User: I have an antibody Fv and its target, a bacterial transcription regulator containing a PadR N-terminal domain. How does the starting design sit?

Target: MLNKQEILRGLTDTLILGRLYSKDSYGYEINKQIHQKSSSLFQLTEATLYTAFRRLEAAGLLTSYWGDGDTGARRRYYSITKTGKKLYRENVNDWEGFSAAISGLLEL

Starting design: VH: EVQLQESGPSLVKPSQTLSLTCSVTGDSITSHYWSWIRKFPGNKLEYMGYIVDEDDAYYHPSLKSRISITRDTSKNQHYLQLSSVTTEDTATYYCANKKLTYWGEGTLVTVSA VL: DIVLTQSPATLSVTPGDSVSLSCRASQSVEVYLHWYQQKSHESPRLLIKYVRQLESGIPSRFSGSGSGTDFTLSINSVETEDFGMYFCQQSRKSLYTFGGGTKLEIK

A model of the two together, with the target as the first chain:
């Protein structure tokens, strides 16, 4: 049985950028969507998530701001930058080639 | 099921701008990147470029002074404009997603006086 | 630009023959090489992605091989619906390029 959580760990930043590609969002929602879209395969701890946000923001791939939802709760929203969108697209292309190469190596 | 359909004029005069529309059904236009490809007489295919979003589009270097690819998310459409056409731009034009897994039916555009 | 050179330009065969179509890249495209079929009056159809991955719905008589700069599309026991144009396409660079095509025709 493959350790899928460990294999996907290197994709954390790209998964976050992907959730932010078309719409600003906040930590809880981002993590919920990653978990749901992976059919519960991948779930980030809160510590991992916020460490990644700091790294991505420091690298200029995200910005953040405080906002209220319609419910009035304060949330820290993240917004992907143009540089972040470019990196996301590059990483997806790299993953497609990498996964194709790995699949070829695993064939008998 | 994602379906693509090209529409626009089949005849354009030299020096005019060729304008084509690709209508997308079965998915949101924001879920994919979108491409235009043309096939010349003689079966030569040329990838013309693609659009990512309103700020990012990428073009074949030989076309970049004449080409514009845009989209309208409210209409779920993307567009090709090719200016200053000549008879050498006569081709069947296809829209597709960037991965080239979904293709439109193609539309023949003839550039003739 | 990455130039893809396909050979032969035309291949005439009888149904039941097995054939191989060649695609050569001017520089390495790694695994970013794909094959398309286009029949008369139809849009191109993806057959094989990433050198050897058969697209869903494509018959198993189609297969792909190669790496880097030299690639082959093989059709085991050609059927009458297989006649048409075949193109390779690279996605290693942001702006894709296509090969010049191989016409597969009935002998």
């Amino acid at each position: 049985m493959l350790n899928k959580q460990e294999i996907l760990r290197g994709l954390t930043d790209t998964l976050i950028l992907g959730r932010l590609y078309s719409k600003d969002s906040y930590g809880y929602e981002i993590n919920k969507q990653i978990h749901q879209k992976s059919s519960s395969l991948f779930q980030l701890t809160e510590a991992t998530l916020y460490t990644a946000f700091r790294r991505l923001e420091a690298a200029g791939l995200l910005t953040s701001y405080w906002g209220d939802g319609d419910t009035g709760a304060r949330r820290r929203y993240y917004s992907i930058t143009k540089t972040g969108k470019k990196l996301y697209r590059e990483n997806v292309n790299d993953w497609e080639g990498f996964s194709a190469a790995i699949s070829g190596l695993l064939e008998l | 099921e994602v379906q693509l359909q090209e529409s626009g004029p089949s005849l354009v005069k030299p020096s005019q701008t060729l304008s084509l529309t690709c209508s997308v059904t079965g998915d949101s236009i924001t879920s994919h990147y979108w491409s235009w490809i043309r096939k010349f007489p003689g079966n030569k295919l040329e990838y013309m470029g693609y659009i990512v979003d309103e700020d990012d589009a990428y073009y074949h270097p030989s076309l970049k002074s004449r080409i514009s690819i845009t989209r309208d998310t409210s209409k779920n459409q993307h567009y090709l404009q090719l200016s200053s056409v000549t008879t050498e731009d006569t081709a069947t034009y296809y829209c597709a997603n960037k991965k080239l897994t979904y293709w439109g039916e193609g539309t023949l555009v003839t550039v003739s006086a | 630009d990455i130039v893809l050179t396909q050979s032969p330009a035309t291949l005439s065969v009888t149904p039941g023959d097995s054939v191989s179509l060649s695609c050569r890249a001017s520089q390495s495209v790694e695994v970013y090489l794909h094959w398309y079929q286009q029949k008369s009056h139809e849009s191109p159809r993806l057959l094989i992605k990433y050198v050897r991955q058969l697209e869903s719905g494509i018959p198993s008589r189609f297969s792909g091989s190669g790496s880097g700069t030299d690639f082959t599309l093989s059709i085991n026991s050609v059927e009458t619906e297989d006649f048409g144009m075949y193109f390779c396409q690279q996605s290693r660079k942001s702006l894709y390029t296509f090969g010049g095509g191989t016409k597969l025709e009935i002998k």

Expert: It has no reliably predicted position on the target. Every structure and outcome here is a prediction, with no binding measurements behind it. Residues are numbered sequentially along each chain, and the antibody's are marked VH or VL.

User: What does VL Ser91Thr do in CDR-L3?

Expert: It is predicted to be tolerated, with no gain. The Fv lacks a settled placement with either residue, so there are no contacts to compare. The parent sequence stays as it is.

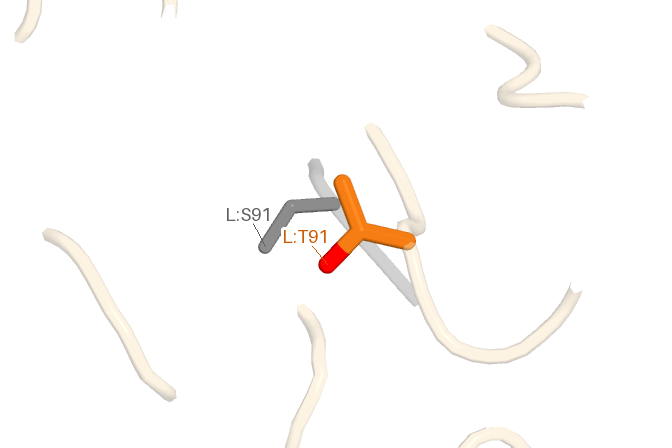
VL Ser91Thr, with no target residue near enough to draw; close-ups show the old side chain in gray, the new one in orange and target residues in blue. In every panel, a dashed line is a polar contact in that particular model; the description keeps to bonds found in a majority of the models.

User: And VL Tyr32Trp, in CDR-L1?

Expert: This variant is expected to be a stronger binder and becomes the parent sequence. The Fv now has a defined position, with the tryptophan lying against the target's helical residues Asn93, Asp94 and Gly97 and hydrogen bonding to the Asn93 backbone. Glycine leaves an open patch on a helix, which the broad indole probably covers better than tyrosine can.

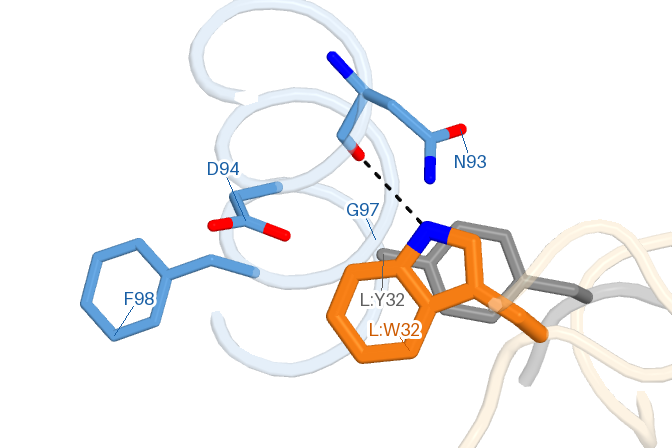
VL Tyr32Trp with target Asn93, Asp94, Gly97 and Phe98.

User: What about its neighbour, VL Val31Phe?

Expert: That is predicted to be severely damaging and is dropped. Valine rests against target Gly97, while phenylalanine leaves the Fv without a dependable placement. A rigid ring may be too bulky so close to the helix.

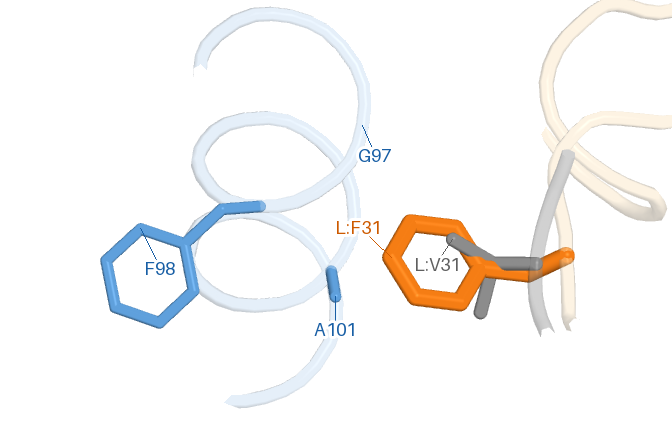
VL Val31Phe with target Gly97, Phe98 and Ala101.

User: How do VH Tyr50Asp and VH Tyr58Ser fare together in CDR-H2?

Expert: Predicted binding is essentially unchanged, and neither is kept. VH Tyr50 gives up a hydrogen bond to target Arg89, and position 58 has no lasting contact either way. Elsewhere, VH Val52 leaves target Tyr21, VL Arg92 loses its salt bridge to target Asp94, and VH Lys98 nears the like-charged Arg89. The contacts don't explain why this costs so little.

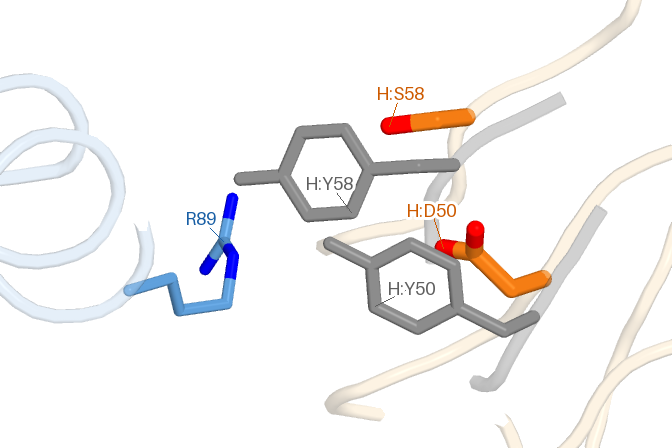
VH Tyr50Asp and VH Tyr58Ser with target Arg89.

User: What happens with VH Asp53Trp, in the same loop?

Expert: The mutation is predicted to be tolerated but is not retained. Aspartate only grazes target Tyr21 and Lys85, whereas tryptophan leans on Tyr21 and Ser22. VH Asp56 meanwhile loses its salt bridge to target Arg89, which may cancel the gain.

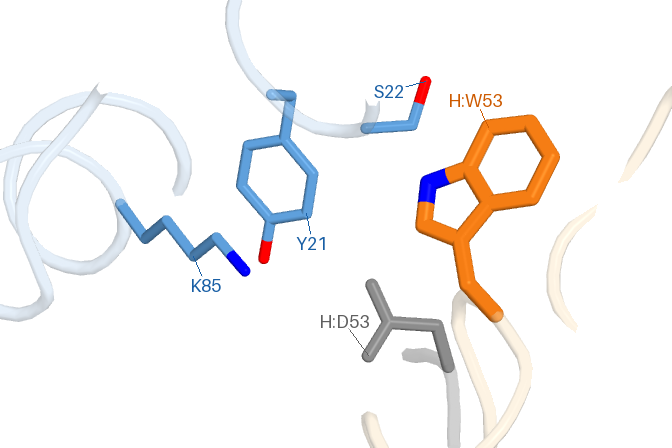
VH Asp53Trp with target Tyr21, Ser22 and Lys85.

User: And VH Val52Ala with VH Asp55Thr, also in CDR-H2?

Expert: The variant is expected to bind about as well as the parent sequence, which stands. Alanine touches target Tyr21 as valine does. Threonine trades aspartate's glancing contact with target Lys82 for a hydrogen bond to Lys85, with no evident net benefit.

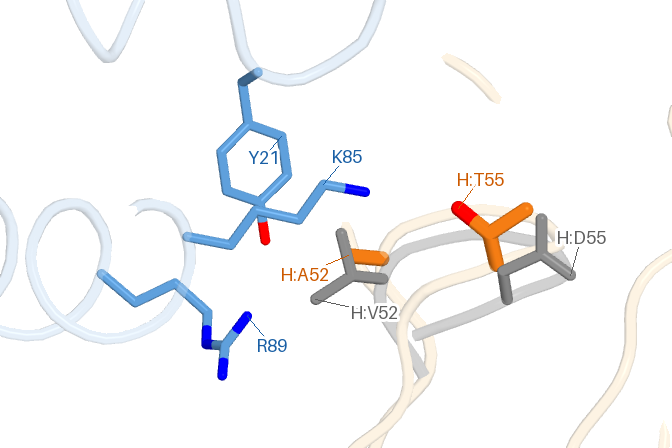
VH Val52Ala and VH Asp55Thr with target Tyr21, Lys85 and Arg89.

User: What does VL Ser91Thr do with VL Trp32 present?

Expert: Again it is predicted to be tolerated and is left out. Both residues hydrogen bond to target Asn93 through their backbone, so the side chain probably matters little. A new contact between VH Asp56 and target Tyr21 brings no clear gain.

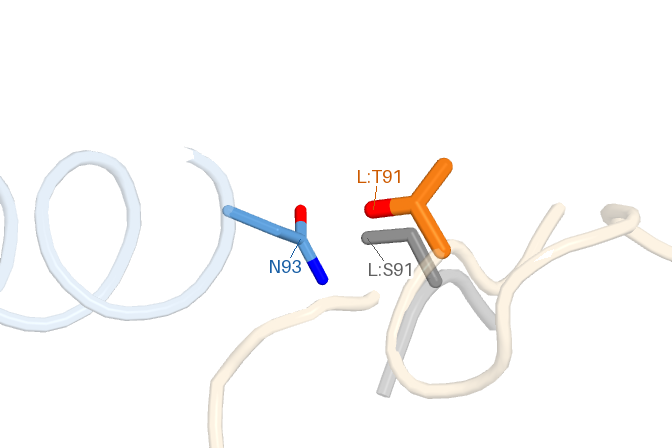
VL Ser91Thr with target Asn93.

User: How about VL Trp32Phe with VL Gln53Asn in CDR-L2?

Expert: Together they are predicted to diminish binding sharply and are discarded. In the parent sequence, tryptophan grips the target around Asn93, while glutamine touches Ala100 and hydrogen bonds to its backbone. The variant has no trustworthy placement. Phenylalanine lacks the indole's hydrogen bond donor and asparagine has less reach, so either could be responsible.

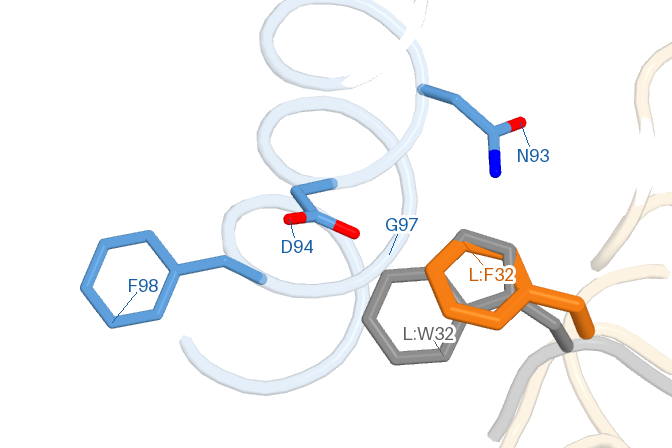
VL Trp32Phe with target Asn93, Asp94, Gly97 and Phe98.

User: And VH Asp56Glu in CDR-H2, with VL Trp32Thr?

Expert: This is expected to be a much weaker binder, so the parent sequence remains. VH Asp56 hydrogen bonds to target Tyr21 and pairs with Arg89, but the variant cannot be placed with confidence. Glutamate preserves the charge while threonine removes the whole indole, making VL position 32 the likelier cause, though the two are not separated.

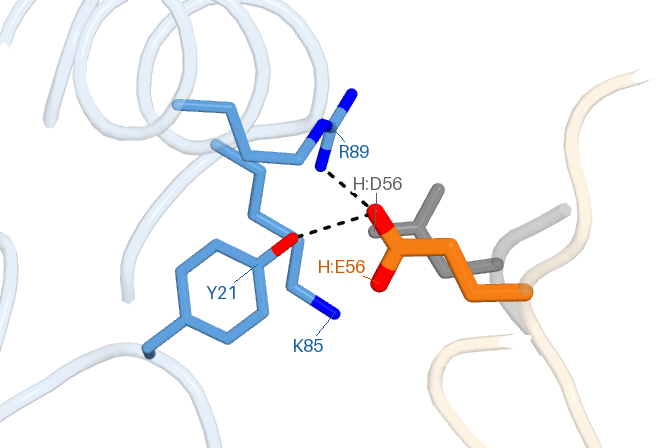
VH Asp56Glu with target Tyr21, Lys85 and Arg89.

User: What about VH Asp55Tyr?

Expert: It is predicted to be neutral and is not carried forward. Aspartate merely brushes target Lys82, and tyrosine finds no lasting partner, suggesting a position at the rim of the interface.

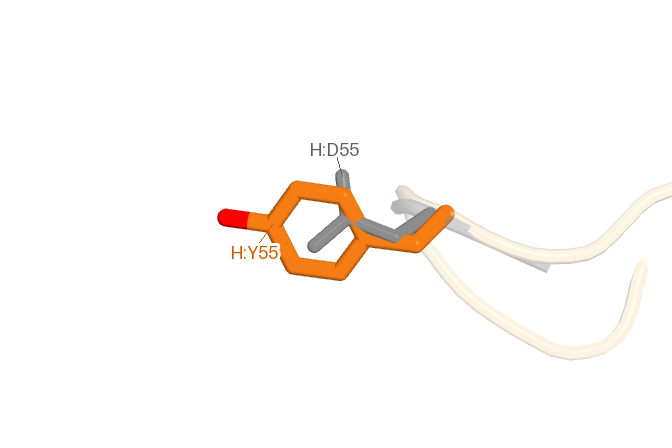
VH Asp55Tyr, with no target residue near enough to draw.

User: What does VL Ser94Glu do in CDR-L3?

Expert: It is predicted to boost binding and joins the parent sequence. Serine makes no persistent contact, while glutamate forms a salt bridge with target Arg89. Its length and negative charge seem well suited to this basic stretch of helix.

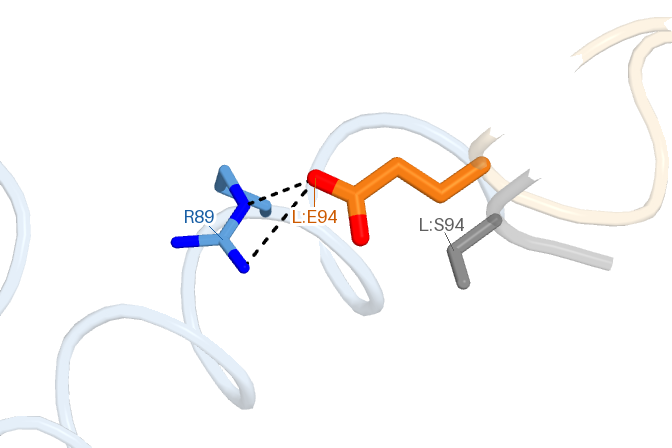
VL Ser94Glu with target Arg89.

User: And VH Val52Ala with VL Tyr50Thr in CDR-L2?

Expert: The pair is predicted to be highly damaging and is rejected. In the parent sequence, valine meets target Tyr21 and tyrosine spreads across Glu96, Gly97 and Ala100; the variant has no settled position. Since VH Val52Ala is tolerated in an earlier pairing, suspicion falls on losing the tyrosine ring, which covers far more helix than threonine could.

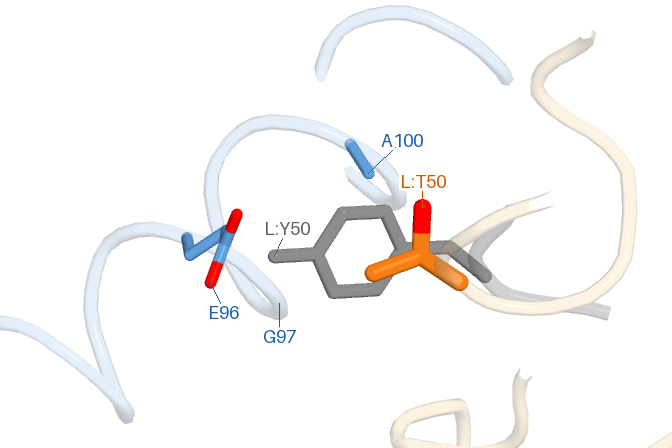
VL Tyr50Thr with target Glu96, Gly97 and Ala100.

User: How does VH Tyr58Ile fare with VL Glu55Leu in CDR-L2?

Expert: The combination is predicted to be advantageous, and both enter the parent sequence. Isoleucine stays against target Arg89 without tyrosine's hydrogen bond, and VL position 55 has no stable contact before or after. VL Arg92 gains a backbone hydrogen bond to target Asn93, while VH Tyr50 loses its bond to Arg89 and VL Gln53 stops resting on Ala100. These shifts don't clearly account for the gain, and neither mutation can be credited alone.

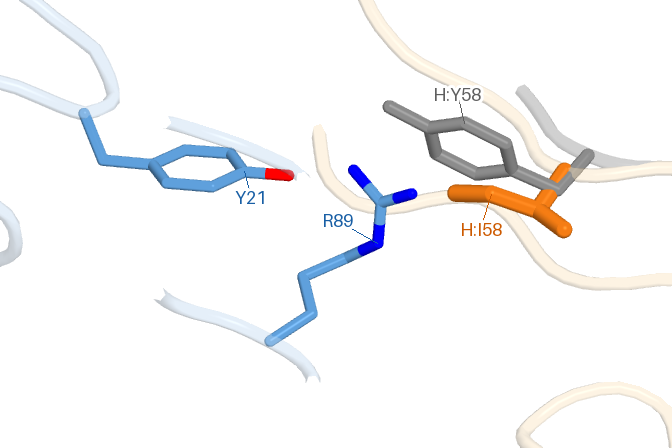
VH Tyr58Ile with target Tyr21 and Arg89.

User: What about VH Asp53Gly with VL Trp32Phe?

Expert: That variant is expected to be a weaker binder and is set aside. Glycine loses aspartate's hydrogen bond to target Ser22. Phenylalanine still covers target Asn93, Asp94 and Gly97 but lacks tryptophan's hydrogen bonding to Asn93, and VL Arg92 lets go of Asn93 and Asp94. This fits the idea that the indole offers more than an aromatic surface, although the glycine may share the blame.

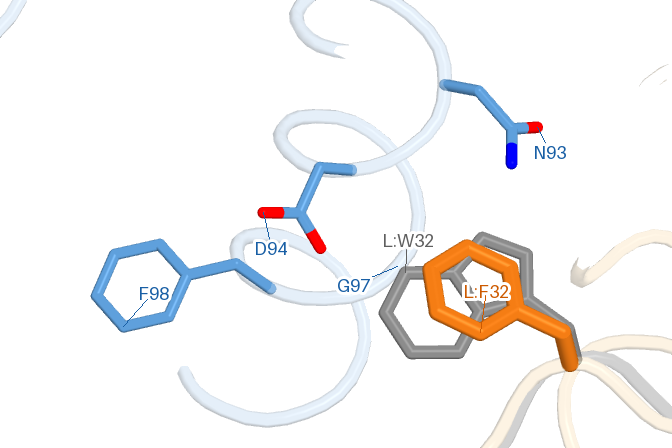
VL Trp32Phe with target Asn93, Asp94, Gly97 and Phe98.

User: And VH Tyr50Val with VH Lys98Arg in CDR-H3?

Expert: These are predicted to boost binding, and the parent sequence takes both. Arginine forms a salt bridge with target Glu96, where lysine has no steady partner, and valine gives up only tyrosine's faint touch on target Arg89. CDR-H2 also resettles: VH Val52 shifts from target Tyr21 onto Arg89 while its backbone bonds to Tyr21, VH Asp53 moves from Ser22 to Lys85, and VH Asp56 releases Tyr21. The salt bridge is a plausible contributor, but its effect is not isolated.

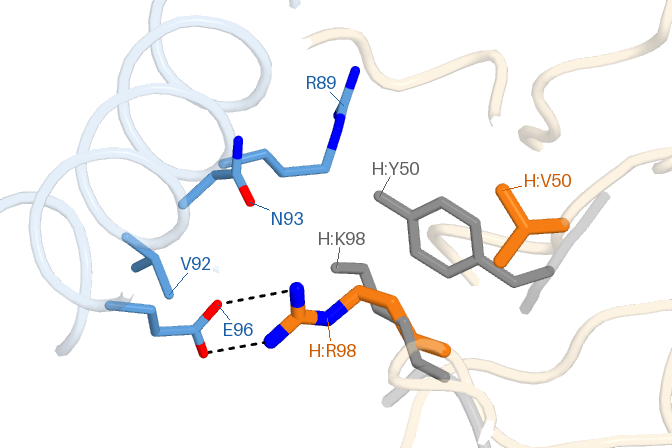
VH Lys98Arg and VH Tyr50Val with target Arg89, Val92, Asn93 and Glu96.

User: What does VL Val31Glu do?

Expert: It is predicted to be tolerated, leaving the parent sequence unchanged. Valine's contact with target Gly97 disappears, as does that of VH Asp53 with Lys85. The valine thus seems dispensable, and flexible glutamate can perhaps turn away where phenylalanine cannot.

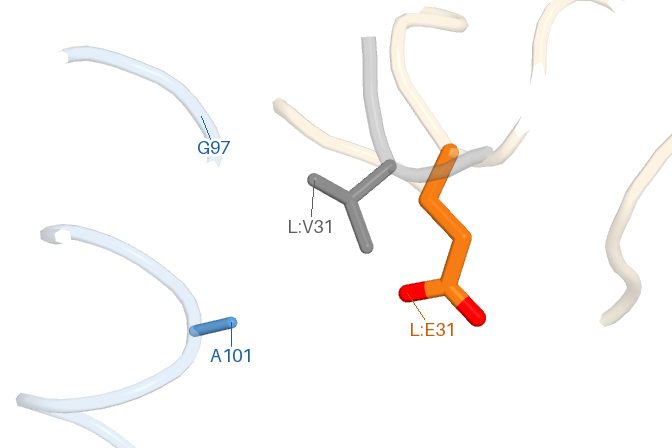
VL Val31Glu with target Gly97 and Ala101.

User: How about VL Tyr50Thr with VL Glu94Trp?

Expert: A far weaker binder is expected, so neither is adopted. Threonine touches only target Ala100, leaving Glu96 and Gly97 uncovered. Tryptophan lies against target Arg89 and Asn93 and bonds to the Arg89 backbone, but forfeits glutamate's salt bridges to Lys86 and Arg89. CDR-H2 slips back toward its earlier contacts. Both lost ring coverage and lost charge pairing probably matter, in unknown shares.

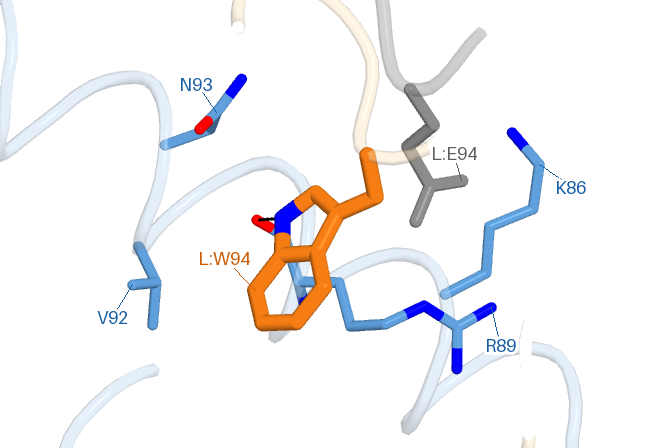
VL Glu94Trp with target Lys86, Arg89, Val92 and Asn93.

User: And VH Val52Ser?

Expert: It is predicted to diminish binding and is not kept. Serine touches and hydrogen bonds to target Tyr21, but valine's backbone bond to Tyr21 and its contact with Arg89 are gone. VH Asp56 regains Tyr21 and Arg89 while VH Asp53 leaves Lys85. Given alanine's earlier tolerance, a nonpolar side chain may suit this spot better than a hydroxyl.

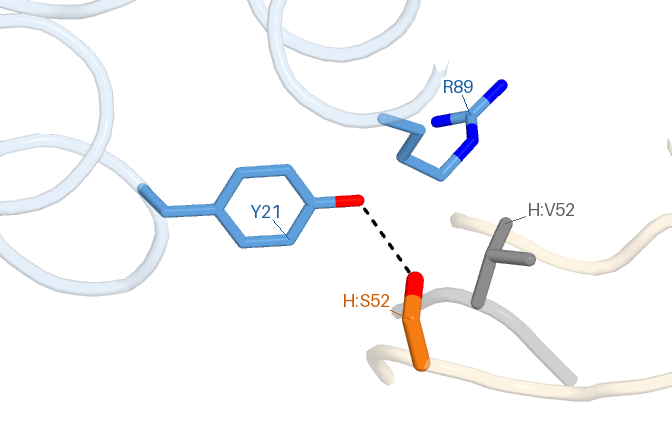
VH Val52Ser with target Tyr21 and Arg89.

User: Which design comes out best overall?

Expert: The one carrying VH Tyr50Val, Tyr58Ile and Lys98Arg with VL Tyr32Trp, Glu55Leu and Ser94Glu. It is expected to be a much stronger binder than the start, and its interface is confidently modelled.

Final design: VH: EVQLQESGPSLVKPSQTLSLTCSVTGDSITSHYWSWIRKFPGNKLEYMGVIVDEDDAIYHPSLKSRISITRDTSKNQHYLQLSSVTTEDTATYYCANRKLTYWGEGTLVTVSA VL: DIVLTQSPATLSVTPGDSVSLSCRASQSVEVWLHWYQQKSHESPRLLIKYVRQLLSGIPSRFSGSGSGTDFTLSINSVETEDFGMYFCQQSRKELYTFGGGTKLEIK

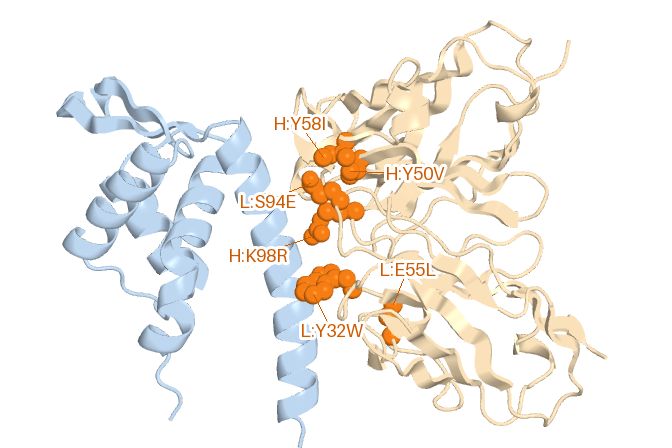
The whole final complex, with the target in pale blue, the binder in pale orange and side chains that differ from the start as orange spheres.

User: So what does this target want from a binder?

Expert: The predictions favor broad aromatic side chains over the helical surface around target Gly97. VL Trp32 covers one part and hydrogen bonds to the Asn93 backbone, while VL Tyr50 covers Glu96, Gly97 and Ala100. VL Gln53 and the backbone of VL Ser91 add hydrogen bonds to target Ala100 and Asn93.

Around that core, they favor complementary charges. VL Glu94 meets target Lys86 and Arg89, and VH Asp53, though replaceable, meets Lys85. VH Arg98 and Lys99 pair with target Glu96, and VL Arg92 with Asp94. Near target Tyr21, which VH Tyr33 rests against, a small nonpolar residue such as VH Val52 is preferred.

They argue against a bulky ring at VL position 31, serine at VH position 52, and shrinking VL Trp32 or VL Tyr50, although those last mutations appear only in pairs. VH position 55 is permissive, and an added contact alone is no assurance of better predicted binding.